Designing a nanobody against a Spartinivicinus DUF4166 protein

The target is a DUF4166 domain-containing protein from Spartinivicinus, and the sequence used may be just one domain of it.

Target sequence: MHKNILHKHLGESFKNLPPLLQQAHSGDIHLHGSVVVKRGNLLANLIANIIKMPPANSNCNLDVYGSHNEDVMKWQRHFENHVMESTFRLQGDYLTESLGPINLLLKLSIINNKLIYNVEQSSIFGITIPKPFQPKLTAFEMEYNGLYRFHVSINLPIIGLLIGYNGDLHIT

Starting binder, a 113-residue nanobody: QVQLVESGGGLVQPGRSLRLSCAASGYDLSNSFVAWYRQAPGKQRELVASILRNGRTNYADSVKGRFTISRDNGKNTVYLQMNSLKPEDTAVYYCNVFVDDYWGQGTQVTVSS

Predicted structure:
Amino acid sequence: MHKNILHKHLGESFKNLPPLLQQAHSGDIHLHGSVVVKRGNLLANLIANIIKMPPANSNCNLDVYGSHNEDVMKWQRHFENHVMESTFRLQGDYLTESLGPINLLLKLSIINNKLIYNVEQSSIFGITIPKPFQPKLTAFEMEYNGLYRFHVSINLPIIGLLIGYNGDLHIT
Amino acid sequence: QVQLVESGGGLVQPGRSLRLSCAASGYDLSNSFVAWYRQAPGKQRELVASILRNGRTNYADSVKGRFTISRDNGKNTVYLQMNSLKPEDTAVYYCNVFVDDYWGQGTQVTVSS
Repeated sequence: MHKNILHKHLGESFKNLPPLLQQAHSGDIHLHGSVVVKRGNLLANLIANIIKMPPANSNCNLDVYGSHNEDVMKWQRHFENHVMESTFRLQGDYLTESLGPINLLLKLSIINNKLIYNVEQSSIFGITIPKPFQPKLTAFEMEYNGLYRFHVSINLPIIGLLIGYNGDLHIT
Repeated sequence: QVQLVESGGGLVQPGRSLRLSCAASGYDLSNSFVAWYRQAPGKQRELVASILRNGRTNYADSVKGRFTISRDNGKNTVYLQMNSLKPEDTAVYYCNVFVDDYWGQGTQVTVSS
């Protein structure tokens, strides 16, 4: 029996996820709902545009198409007409995430029924960002009233909020 | 070696139909998330339709009700039936295996009077 990438990364702890989150991270999935996308100040906005982050939108339709194999998974997020695609690969005890020019080294954990994305290292355009300049990423998923609830917030040193997005999605 | 080969494109008049095929060798499409994309000149590539491993399908709003994606596991082939074609459907259509990121070479569809 082959385990998918997230099951391999989390090991036996995968079974501790709420059933909805296990479902969202198994096989092929489609999530749909309304989300809020927030952008930061003028300088942060310029950076977000360069790296192709979705525009600010207080009531954005989001469709997520995901597929999970043994050693790779892909999540393609359609913030209406803006597409943001992440490819995750298993690398030893870590996951890597590729999102356009951005590469993340991740270690996921489960705390209080939330799936937490812990960023160990960030790289941009193939260059590892030195620690004092690393962005602060807060990202988690949870089950709320039968819905897939998520939160992502990225803050840059000194500049502040780059982008935040959150919402509740239905598995369809 | 994995190959995806699209076929079935061509020049057609508005309102007519075409059926695109994506045949695979070296890869099993029967248990795969397969998608059709299209790219018109000067535009970004866009998702048109997808079929999940469990058989569920998804469509872009612009083609919903007119296009149908389907799979023939016996022939290791995925199809895109395109009905009621419009000039704005003119594009190169690509078959893609979603997770493993395999792409075909594309097939041209031109809808013109």

The site lies mostly on beta strands, across target residues 28–30, 65–68, 72–78 and 85, with Gly27, Asn69 and Thr172 in loops. Numbering runs sequentially along each chain, without an antibody scheme. All structures and binding effects here are model predictions, and experiments might show something different. Each step makes one change to the template, meaning the best design so far.

1. Q: What is the call on Asp101→Tyr in the binder's CDR3: keep, cut, or indifferent? A: Cut; predicted binding worsens sharply. Asp101 forms a salt bridge with target Lys74, whereas the tyrosine variant cannot be placed on the target with confidence. Trading a small, negative side chain for a bulky, neutral ring probably costs an important charge pair.

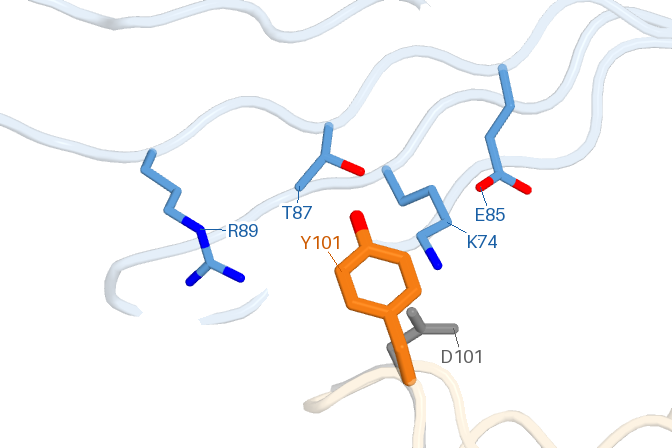
Asp101→Tyr laid onto the template's pose near target Lys74 and Glu85, with the old side chain gray, the new one orange and target residues blue. Throughout, dashed lines are the polar contacts of just the one model drawn; the text goes by what most predictions agree on, which may be fewer bonds.

2. Q: Compared with the template, does the Phe98→Asn version, changed in CDR3, bind better? A: No, predicted binding declines steeply. Phe98 lies against target Tyr65, Gly66, Ser67, Lys74 and Gln76, and its backbone hydrogen-bonds to Lys74. With asparagine, no reliable binding arrangement emerges. A small polar amide likely cannot cover the stretch of strand that the ring does.

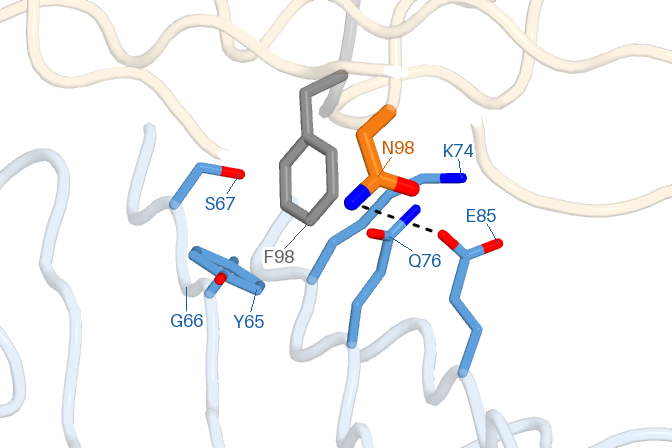
Phe98→Asn with target Tyr65, Gly66, Ser67, Lys74 and Gln76.

3. Q: If we swap in Asn58→Glu in CDR2, does the binder hold the target any differently? A: Yes, it is predicted to hold on better. Both side chains hydrogen-bond to target His30 and rest against it, but glutamate gives up the contact with Tyr65. Elsewhere, binder Val99 leaves target Asn69, and binder Asp101 comes near the like-charged target Glu85. A carboxylate may suit the histidine here, though the contacts do not clearly explain the gain. Glu58 joins the template.

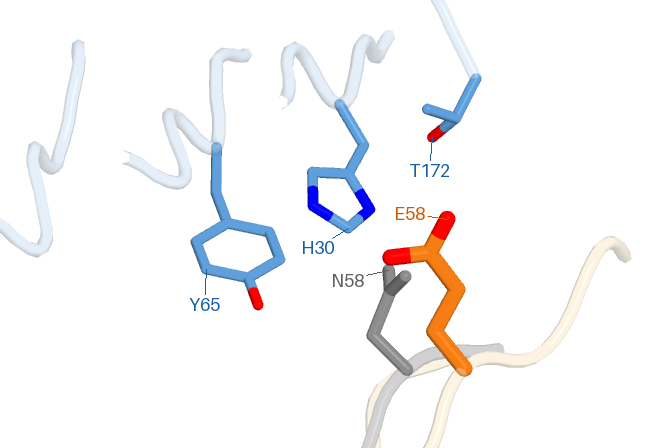
Asn58→Glu beside target His30 and Tyr65.

4. Q: Does Glu58→Val in CDR2 leave binding intact? A: No, it badly impairs modelled binding. Glutamate's hydrogen bond to target His30 is beyond a valine side chain, and the variant's position on the target becomes uncertain. A short, branched hydrocarbon seems a poor fit where both polar residues have been accepted.

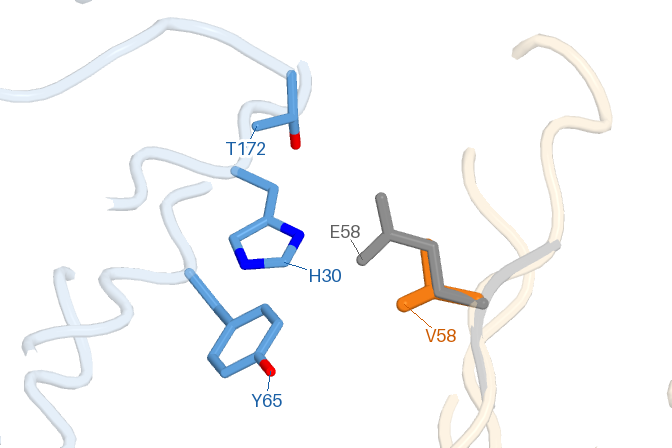
Glu58→Val laid onto the template's pose, with target His30 and Tyr65.

5. Q: Keep, cut, or indifferent on Arg53→His in CDR2? A: Cut; binding is expected to be far worse. Arg53 makes a salt bridge and a backbone hydrogen bond with target Asp28. It also hydrogen-bonds to Ser67, Asn69 and the backbones of Gly27 and His68. Histidine yields no trustworthy complex, presumably because it is shorter, mostly uncharged and unable to span this network.

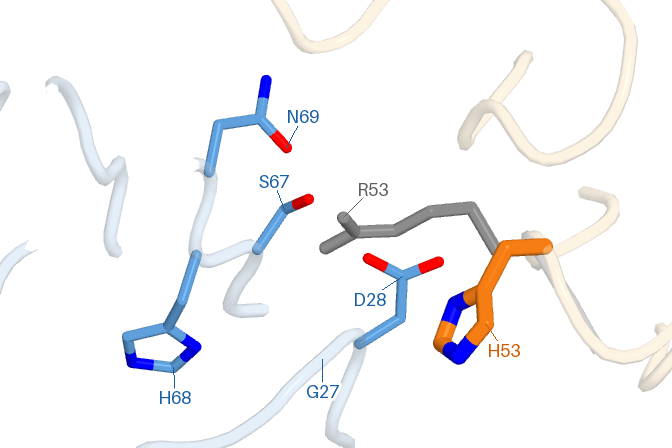
Arg53→His overlaid on the template's pose among target Gly27, Asp28, Ser67, His68 and Asn69.

6. Q: Does Val99→Leu in CDR3 improve on the template? A: Yes, predicted binding improves. Valine touches target Ser67 and Val72, while leucine keeps both and also reaches Asn69, Met73 and Lys74. The longer nonpolar side chain appears to fill this patch more fully, outweighing the loss of binder Arg53's hydrogen bond to Asn69. Leu99 is carried forward alongside Glu58.

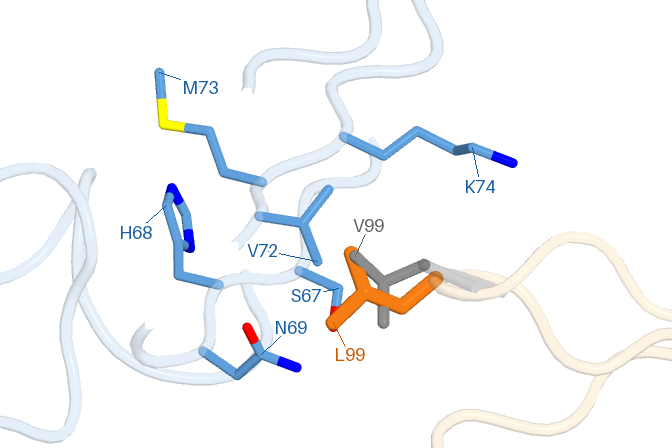
Val99→Leu with target Ser67, Asn69, Val72, Met73 and Lys74.

7. Q: With Arg53→Tyr swapped into CDR2, does the binder's grip differ? A: Yes, the model has it losing hold badly. Arginine links target Asp28 to Ser67 and the backbones of Gly27 and His68, but the tyrosine variant finds no convincing place to sit. Tyrosine has length, yet its single hydroxyl and lack of charge probably cannot replace arginine's positive, hydrogen-donating tip.

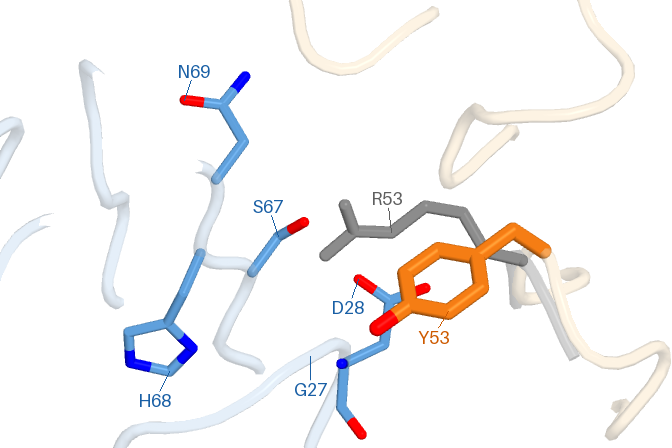
Arg53→Tyr set onto the template's pose, with target Gly27, Asp28, Ser67 and His68.

8. Q: Is binding left intact by Leu52→Ile in CDR2? A: No, predicted binding is severely impaired. Leu52 rests against target Asp28, and with isoleucine the complex is no longer modelled dependably. The two residues are equal in size and similarly nonpolar, so shape is the likely cause. Branching next to the backbone may disturb the loop that also carries binder Arg53.

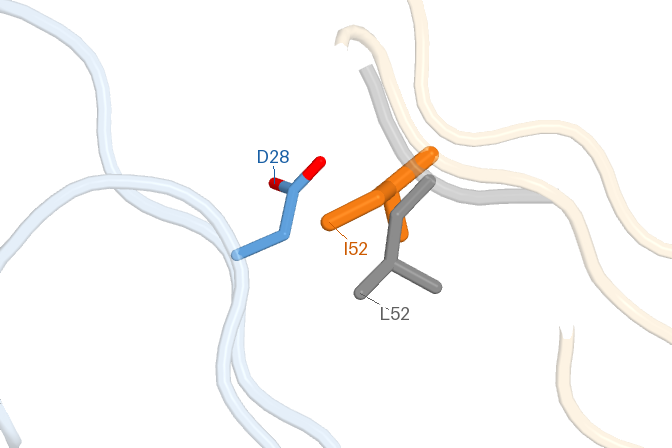
Leu52→Ile laid onto the template's pose beside target Asp28.

9. Q: What is the call on Arg53→His, now that the template carries Leu99? A: Cut; computed binding again worsens greatly. Even without its bond to target Asn69, arginine retains the Asp28 salt bridge and its other hydrogen bonds. Histidine once more leaves the binder's placement unresolved, suggesting that better packing in CDR3 cannot make up for this loss.

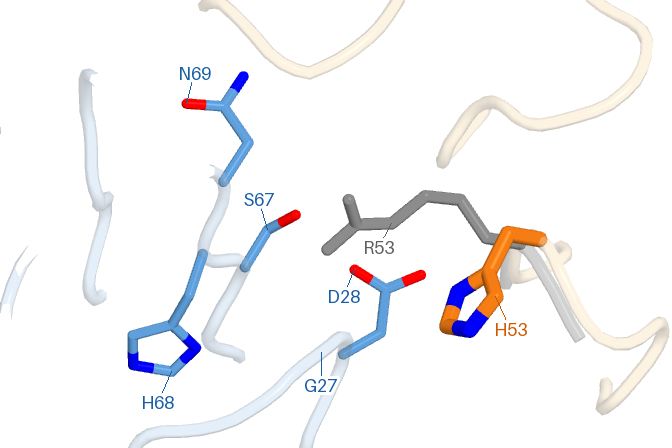
Arg53→His superimposed on the template's pose near target Gly27, Asp28, Ser67 and His68.

10. Q: Set against the template, does the Leu52→Phe version of CDR2 bind better? A: Yes, binding improves in the prediction. Phenylalanine preserves leucine's contact with target Asp28 and extends to Ile29. Its flat ring plausibly covers more of the strand while avoiding isoleucine's branch near the backbone. The template now carries Phe52, Glu58 and Leu99.

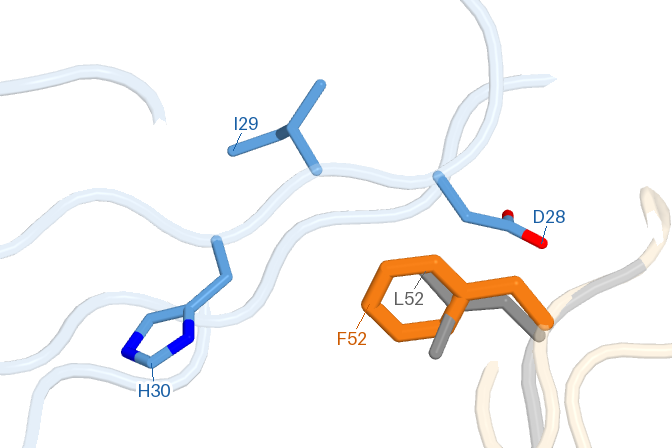
Leu52→Phe with target Asp28, Ile29 and His30.

11. Q: If Asp101→Gln goes into CDR3, does the binder hold on any differently? A: Yes, its predicted hold is much weaker. Asp101 pairs with target Lys74 while sitting near the like-charged Glu85. Glutamine would remove that repulsion along with the salt bridge, and no credible binding mode results. Together with the tyrosine result, this suggests that the attraction to Lys74 matters more.

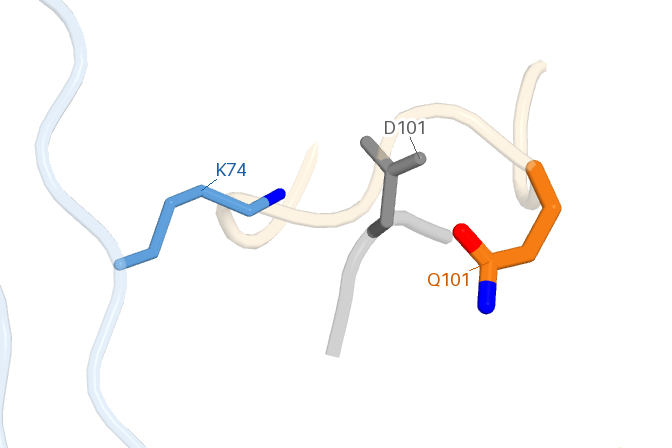
Asp101→Gln placed on the template's pose beside target Lys74.

12. Q: Does Glu58→Asn, restoring the original CDR2 residue, leave binding intact? A: Yes, predicted binding is essentially untouched. Glutamate's hydrogen bond and packing with target His30 give way to asparagine's contact with Tyr65, and binder Phe52 now touches His30. That shift may compensate, so glutamate's earlier advantage seems to depend on the surrounding residues. The template keeps Glu58.

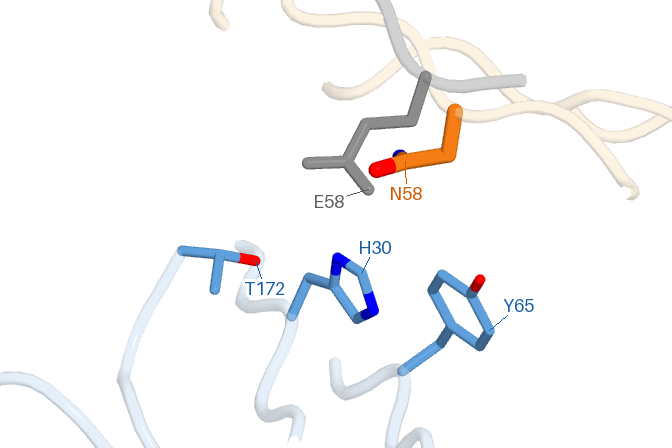
Glu58→Asn near target His30 and Tyr65.

13. Q: Keep, cut, or indifferent on Asp28→Thr in the binder's own CDR1? A: Indifferent; modelled binding is about flat. This residue, distinct from target Asp28, has no consistent contact with the target as either aspartate or threonine. That probably explains why its charge matters so little. The template stays as it is.

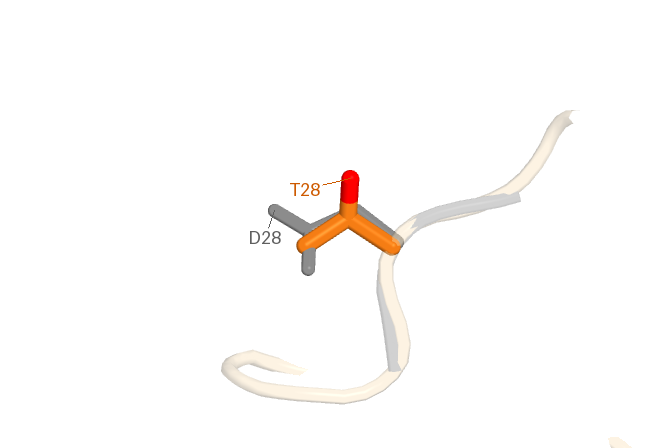
Binder Asp28→Thr, with no target residue close enough to be drawn.

14. Q: Does the Leu99→Thr version of CDR3 bind better than the template? A: No, predicted binding declines markedly. Threonine still touches target Ser67 and Asn69 and adds a hydrogen bond to Ser67, but it loses leucine's contacts with Val72 and Met73. Binder Arg53 regains its bond to Asn69, and binder Arg56 settles against target Thr172. These gains apparently cannot replace nonpolar packing, which even valine supplied at Val72.

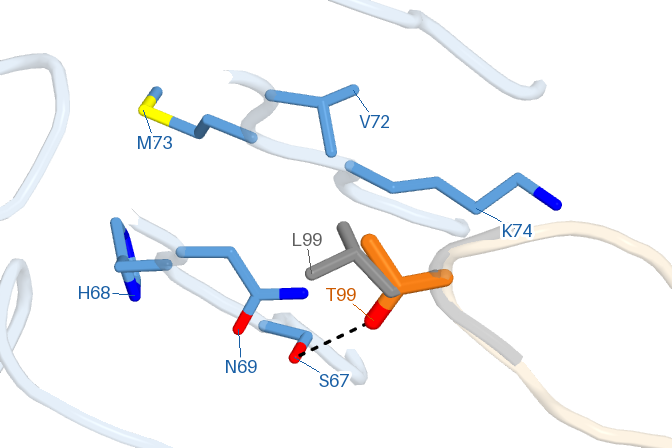
Leu99→Thr with target Ser67, Asn69, Val72 and Met73.

15. Q: If we swap in Phe52→Gly in CDR2, does the hold on the target change? A: Yes, the binder is expected to hold far less well. Glycine has no side chain to lay against target Asp28 and Ile29, and the model cannot settle on how the variant binds. Lost packing and a more flexible loop are both plausible causes.

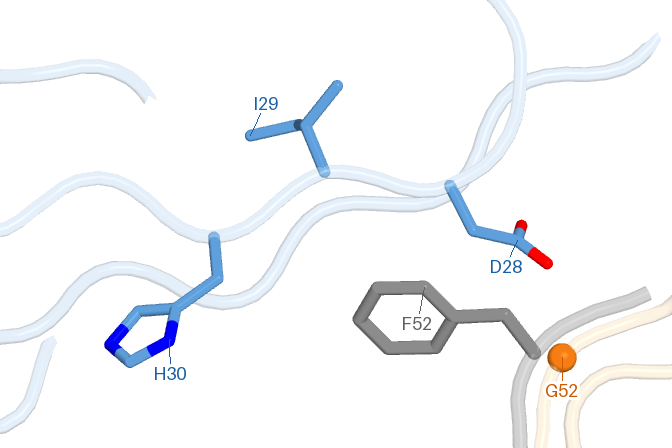
Phe52→Gly laid onto the template's pose by target Asp28, Ile29 and His30.

The best design overall carries Leu52→Phe/Asn58→Glu/Val99→Leu. It is predicted to bind far better than the starting nanobody, with a confidently modelled interface.

Final sequence: QVQLVESGGGLVQPGRSLRLSCAASGYDLSNSFVAWYRQAPGKQRELVASIFRNGRTEYADSVKGRFTISRDNGKNTVYLQMNSLKPEDTAVYYCNVFLDDYWGQGTQVTVSS

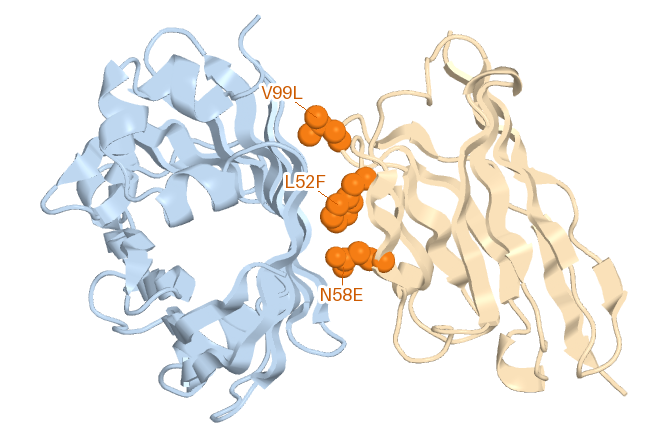
The whole final complex, with the target pale blue, the binder pale orange and the side chains that differ from the start as orange spheres.

What does this target want from a binder? The predictions favor two charge pairs: binder Arg53 with target Asp28, supported by hydrogen bonds to nearby residues, and binder Asp101 with target Lys74. They also favor broad nonpolar coverage of the strands, with Phe98 across target residues 65–67, Lys74 and Gln76, Leu99 reaching Val72 and Met73, and Phe52 over Asp28 and Ile29. Binder position 58, near target His30, suits a polar side chain, with glutamate and asparagine about equal once Phe52 and Leu99 are present. Binder Phe33, Tyr37, Leu47 and Arg56 also touch the target, but their preferences are untested.

The predictions argue against neutral replacements at binder positions 53 and 101, small polar residues at 98 and 99, valine at 58, and isoleucine or glycine at 52. They favor extending nonpolar contact while keeping both salt bridges in place.